Side-chain edits in a nanobody designed against the IS66 accessory protein TnpB

The starting design is a 126-residue nanobody that sits against the IS66 family insertion sequence element accessory protein TnpB, mainly through CDR2 and CDR3. The structures and outcomes described here are all computed predictions, and no binding has been measured.

Target sequence: MILSSAIRAYVYAEAVDMRKSIDALGQIVAMSMGLNPLSGHVFVFIARRRDKAKLLVWDRHGFWVLYKRLERGRFADPARLAGNGIAMSELVAWLDGIDLSRVKRLPAVTASMVA

Starting nanobody: QVQLQESGGGLVMTGGSLRLSCAVSGRTSSIFIMAWFRQAPGKEREFVSGMFLSTHFIYSADSVKDRFTISRDKTKNTVYLQMNSLKPEDTAVYYCAALLNRSAAYIREVSEFDYWGQGTQVTVSS

Here is the predicted structure of the unmutated complex.
Amino acid sequence: MILSSAIRAYVYAEAVDMRKSIDALGQIVAMSMGLNPLSGHVFVFIARRRDKAKLLVWDRHGFWVLYKRLERGRFADPARLAGNGIAMSELVAWLDGIDLSRVKRLPAVTASMVA
Amino acid sequence: QVQLQESGGGLVMTGGSLRLSCAVSGRTSSIFIMAWFRQAPGKEREFVSGMFLSTHFIYSADSVKDRFTISRDKTKNTVYLQMNSLKPEDTAVYYCAALLNRSAAYIREVSEFDYWGQGTQVTVSS
């Protein structure tokens, strides 16, 4: 699966029952998050115990769900990630157990406002 | 380039049902989302229910999701809002709207919708 720098990950702030269907997760994206589930962006749902995560992704023809269960430990608290989305590199780091609140980023370079 | 016209509004008793229609014409193949919004007197226009025309996904405000159903008849280029179990708080002017931008990040915001109908009044009496 190819991830571009234009694709963002949006983390849902509330815990989600991992038994929810693709349609139920898409409804959360559309109604609770107010976002476009067909955008090609990644939508992240986390279990109450933070040992499981589902990633919902639209791919031209359908939805993918990537489901990760930790056999030990917990994902870092997602509450700080909720909001305007994070870069895909940040999502990958978080899925590896990295606490993003302690990560330094390179300074952004301001691009043209015409586009 | 897209024209929308609502119909089917009127007066209905609490607990009753009503079906709104939105006739869609012009460049209809460019539409990504069709949605219904409503505006009660003195209030901001608010999202009611929407559907993606390329999939089976629909999405609705929590206050109406068990009572209102958006649907489409492709052969007639018409979008419907079936409203059941109507309440006085459902009284509003109802608008259909079209969103064309397939890359839109926000899909419930009035500012994201490109074309609007003129509105149809729904009045629910006790």
């Amino acid at each position: 699966m190819i991830l571009s720098s234009a694709i963002r990950a949006y983390v849902y702030a509330e815990a989600v029952d991992m038994r929810k269907s693709i349609d139920a997760l898409g409804q959360i994206v559309a109604m609770s998050m107010g976002l476009n589930p067909l955008s090609g962006h990644v939508f992240v749902f986390i279990a109450r115990r933070r040992d499981k995560a589902k990633l919902l992704v639209w791919d031209r023809h359908g939805f993918w769900v990537l489901y990760k269960r930790l056999e030990r430990g917990r994902f870092a608290d997602p509450a700080r990630l909720a909001g305007n989305g994070i870069a895909m590199s940040e999502l990958v780091a978080w899925l590896d157990g990295i606490d993003l609140s302690r990560v330094k980023r390179l300074p952004a370079v301001t691009a043209s406002m015409v586009a | 380039q897209v024209q929308l016209q609502e119909s089917g509004g009127g007066l209905v008793m609490t607990g009753g049902s009503l079906r709104l229609s939105c006739a869609v014409s012009g460049r209809t193949s460019s539409i990504f989302i069709m949605a219904w919004f409503r505006q009660a007197p003195g209030k901001e226009r608010e999202f009611v229910s929407g559907m993606f025309l390329s999939t089976h996904f629909i999405y609705s405000a929590d206050s109406v999701k068990d009572r209102f159903t958006i649907s489409r008849d492709k052969t007639k280029n018409t979008v419907y809002l079936q409203m059941n179990s109507l309440k006085p708080e459902d009284t509003a002017v109802y608008y259909c709207a079209a969103l064309l931008n397939r890359s839109a990040a926000y899909i419930r915001e009035v500012s994201e919708f490109d074309y609007w109908g003129q509105g149809t009044q729904v009045t629910v009496s006790s």

Numbering is sequential along each chain, not by an antibody scheme. The site centres on a helical stretch of the target, including D23, Q27, A30 and M31, and the following loop from G34 to S39. In the binder's CDR2, F52 rests on target P37 and L38, F57 spans the helix, P37 and F63, and Y59 covers A30 and M31. Binder F32 in CDR1 lies against target N36 and L38, while CDR3 makes hydrogen bonds to N36 and the M31 backbone. Every edit below is to the binder.

The first variant, Y106->N in CDR3, is predicted to bind better than the start. The tyrosine leans on target L35, whereas the asparagine only grazes G34, and binder F52 picks up a contact with target A30. Removing the ring may let the nanobody settle differently, though the local contacts alone don't explain the gain. This becomes the working design.

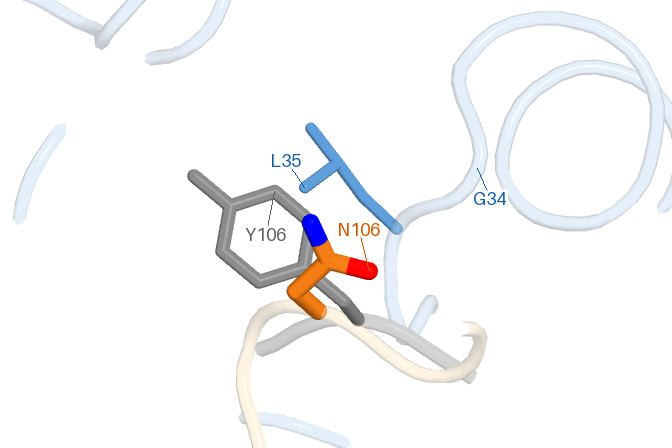
Binder Y106->N beside target G34 and L35, with the old side chain gray, the new one orange and target residues blue. These views use one predicted model apiece and draw its polar contacts as dashes; some don't hold up in repeat predictions, and the text doesn't count them.

With S103->T in CDR3, predicted binding is essentially unchanged. Serine and threonine both just brush target N36 and S39, so the extra methyl group apparently has little to work with. The working design keeps S103.

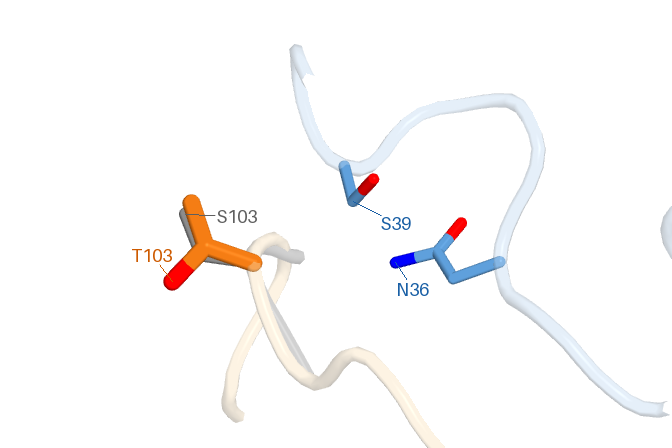
Binder S103->T near target N36 and S39.

Next, I58->Y in CDR2 outperforms the working design in silico. With isoleucine, this position offers a backbone hydrogen bond to target Q27. Tyrosine keeps that bond and also lies against Q27 and M31, while binder K65 loses its contact with M31. A broad ring is a good partner for these long, flexible helix side chains, which plausibly accounts for the gain. Y58 is carried forward.

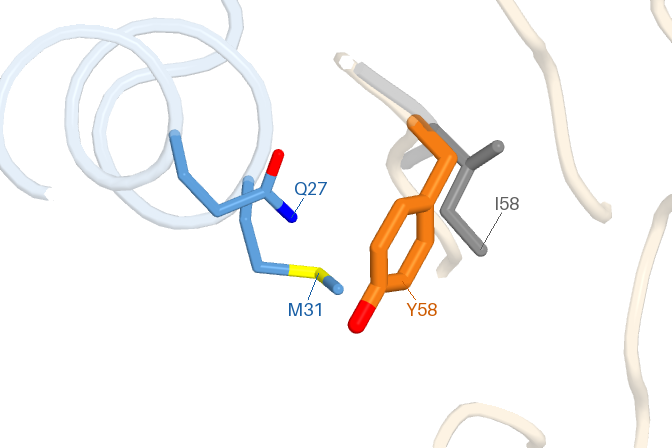
Binder I58->Y with target Q27 and M31.

The modelled interface deteriorates sharply with F52->T. The phenylalanine touches target A30, N36, P37 and L38, bridging helix and loop, and threonine holds no steady contact at all. Binder Y58 also stops packing against Q27 and M31, although K65 returns to M31, and binder I107 leaves target G34. The ring at 52 seems to help seat its neighbours, and it stays.

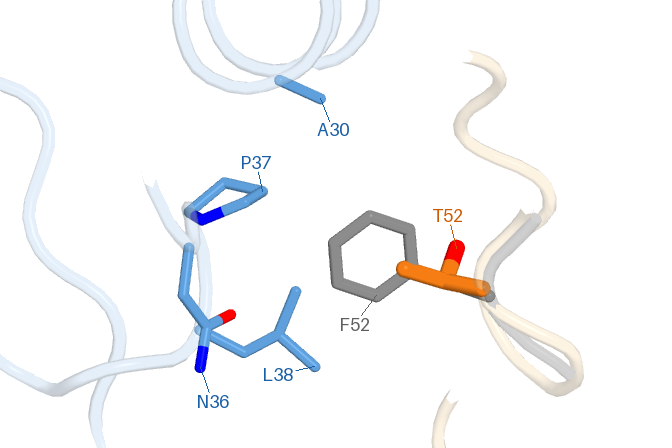
Binder F52->T with target A30, N36, P37 and L38.

Y58->T is expected to hurt a great deal. Threonine only skims target Q27, without the tyrosine's packing or backbone hydrogen bond, and over in CDR3 the backbone bond between binder A105 and target N36 disappears. A loss that far away suggests the whole nanobody shifts. Y58 is retained.

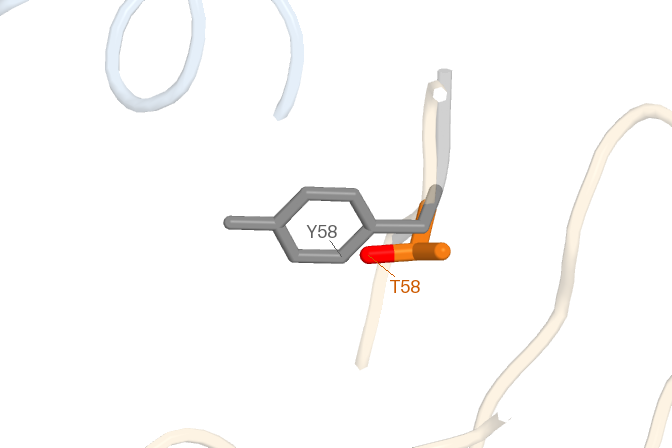
Binder Y58->T, with the old binder laid onto the new pose and no target residue close enough to draw.

In CDR1, F32->N is predicted to bind worse. The ring's packing against target N36 and L38 dwindles to a glancing touch, and binder F52 and F57 lose contact with target A30 and L38, respectively. A small polar amide is probably a poor cover for the hydrophobic leucine. The edit is dropped.

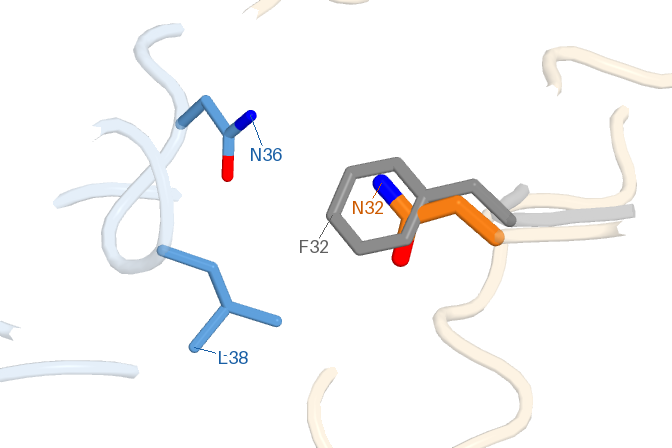
Binder F32->N next to target N36 and L38.

The F57->W variant underperforms in silico by a wide margin. Tryptophan still reaches target D23, G26, P37 and F63, but misses Q27 and L38, both of which phenylalanine touches. Binder T55 also comes off L38, and Y58 loses its hydrogen bond and packing with Q27. The larger ring likely pushes neighbouring CDR2 residues out of place, so the working design keeps F57.

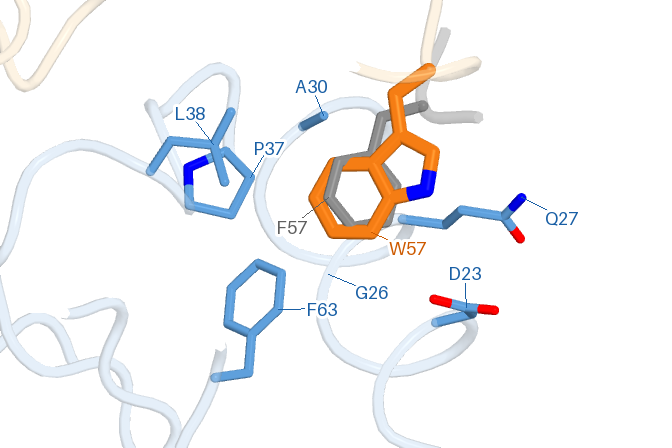
Binder F57->W among target D23, G26, Q27, P37, L38 and F63.

A105->E in CDR3 leaves the prediction about where it was. Glutamate preserves the backbone bond to target N36 and adds a hydrogen bond and packing with H41, while binder R108 loses its contact with target G34. That loss, or the cost of partly burying a charge, may cancel the new interactions. The edit is not kept.

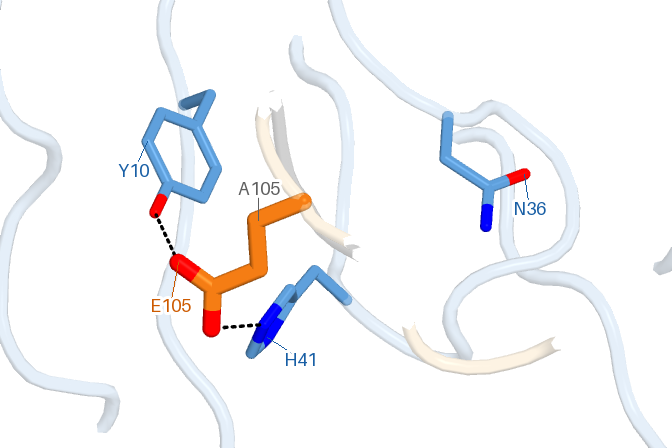
Binder A105->E with target Y10, N36 and H41.

F52->G is expected to give a much weaker binder. Glycine removes the side chain that joins target A30 to N36, P37 and L38, and the nanobody can no longer be placed reliably. There are thus no new contacts to interpret, but the result agrees with the threonine variant in pointing to F52 as an anchor. It remains in place.

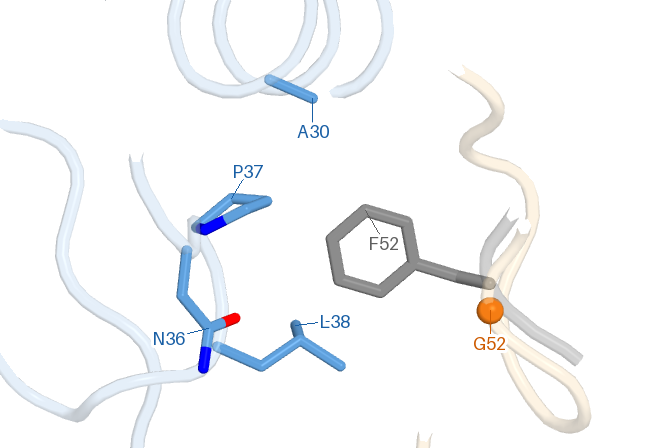
Binder F52->G with target A30, N36, P37 and L38.

With A105->L, the modelled interface improves. Leucine keeps alanine's backbone bond to target N36 and extends to Y10, L35 and H41. This largely aromatic and aliphatic patch appears to suit a nonpolar side chain, since glutamate also reaches H41 but brings no net benefit. L105 joins N106 and Y58 in the working design.

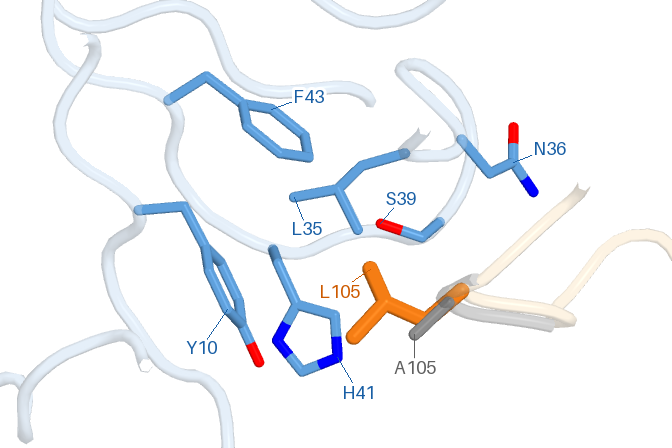
Binder A105->L among target Y10, L35, N36, S39, H41 and F43.

R102->V in CDR3 is expected neither to help nor to hurt. Both residues hydrogen-bond to target N36 through their own backbone, which presumably explains why such different side chains are interchangeable. R102 stays.

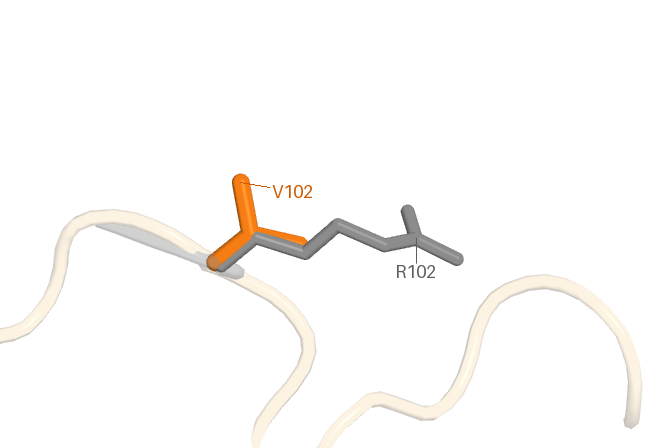
Binder R102->V, with no target residue close enough to draw.

The variant carrying F57->E is predicted to bind far worse. The ring's extensive packing across the helix, the loop and target F63 is gone, and a negative charge now sits near target D23. Binder Y58 also loses its hold on Q27 and M31. Lost packing and charge repulsion probably both contribute, and F57 is kept.

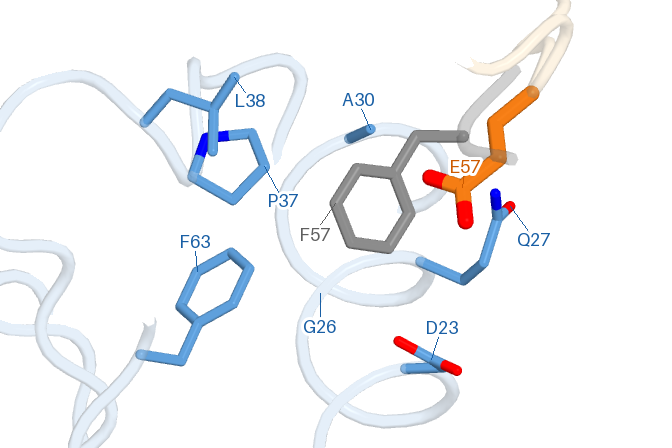
Binder F57->E among target D23, G26, Q27, P37, L38 and F63.

Y58->T, this time on the working design that includes L105, underperforms in silico. The backbone hydrogen bond to target Q27 survives here, but the ring's packing on Q27 and M31 is missing, and binder F57 slips off target L38. Because the design suffers even with that bond intact, the tyrosine side chain itself seems to matter. The edit is discarded.

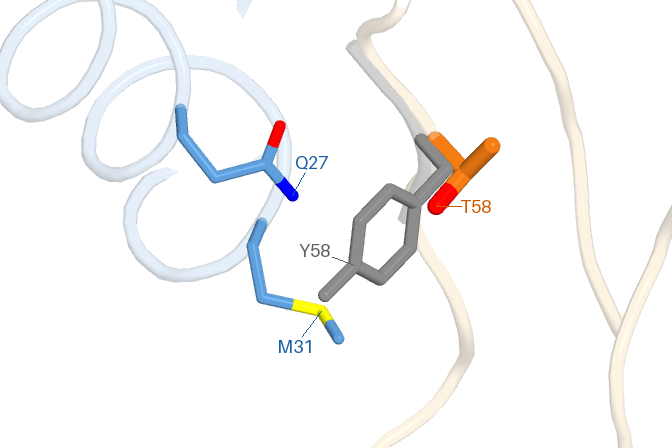
Binder Y58->T with target Q27 and M31.

At the same position, Y58->G makes the modelled interface deteriorate severely. Glycine has no hydrogen bond to target Q27 and only a faint touch on M31. Binder F57 trades target D23 for A30 and M31, and F52 leaves P37 and L38. Losing the ring and adding backbone flexibility may let CDR2 slide along the helix. Y58 stays.

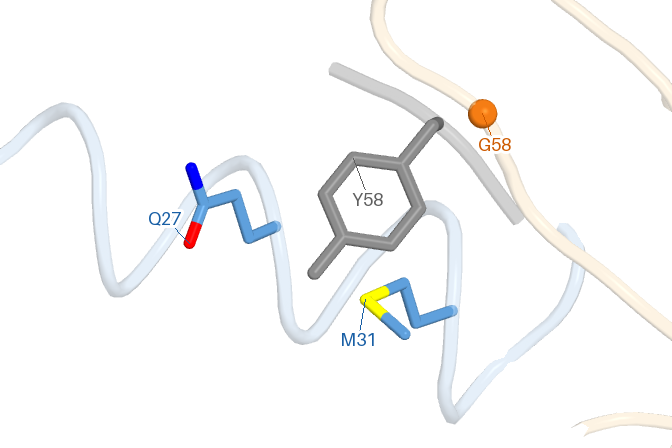
Binder Y58->G with target Q27 and M31.

Y59->M in CDR2 performs about on a par with the working design in silico. Methionine covers target A30 and M31 as tyrosine does, suggesting that nonpolar bulk is enough here. Binder R108 gains a hydrogen bond to the A30 backbone, while I107 loses contact with target G34. Y59 is retained.

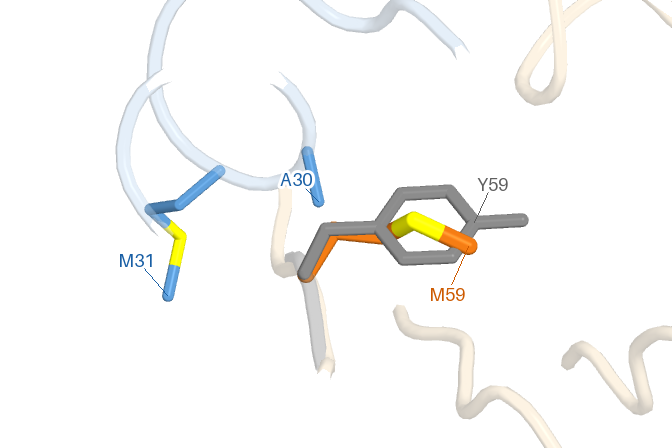
Binder Y59->M with target A30 and M31.

The best design overall is I58->Y/A105->L/Y106->N. It is predicted to bind far better than the start, and its interface is modelled with confidence.

Final nanobody: QVQLQESGGGLVMTGGSLRLSCAVSGRTSSIFIMAWFRQAPGKEREFVSGMFLSTHFYYSADSVKDRFTISRDKTKNTVYLQMNSLKPEDTAVYYCAALLNRSALNIREVSEFDYWGQGTQVTVSS

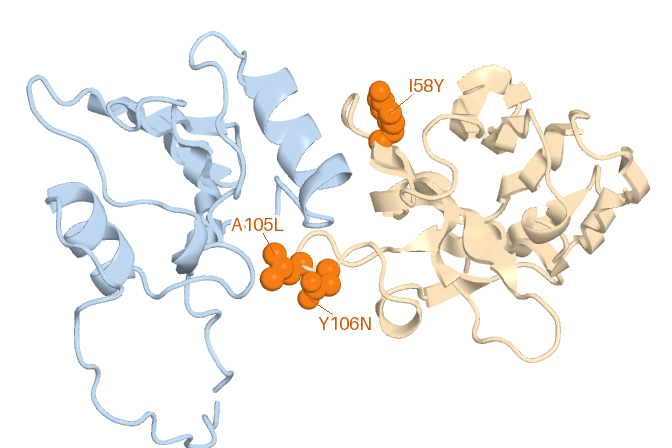
The final complex, with the target pale blue, the binder pale orange and the side chains from I58->Y/A105->L/Y106->N as orange spheres.

Against this target, the predictions favor a cluster of binder aromatics: F52 bridging helix and loop, F57 reaching from target D23 to P37 and F63, Y58 over Q27 and M31, and F32 on N36 and L38. In CDR3 they favor backbone hydrogen bonds to target N36, a hydrophobic leucine at 105 facing Y10, L35 and H41, and asparagine over tyrosine at 106. Binder positions 59, 102 and 103 each tolerate the one substitution tried. The predictions argue against small or polar replacements at 32, 52 and 58, and against either a bulkier ring or a negative charge at 57.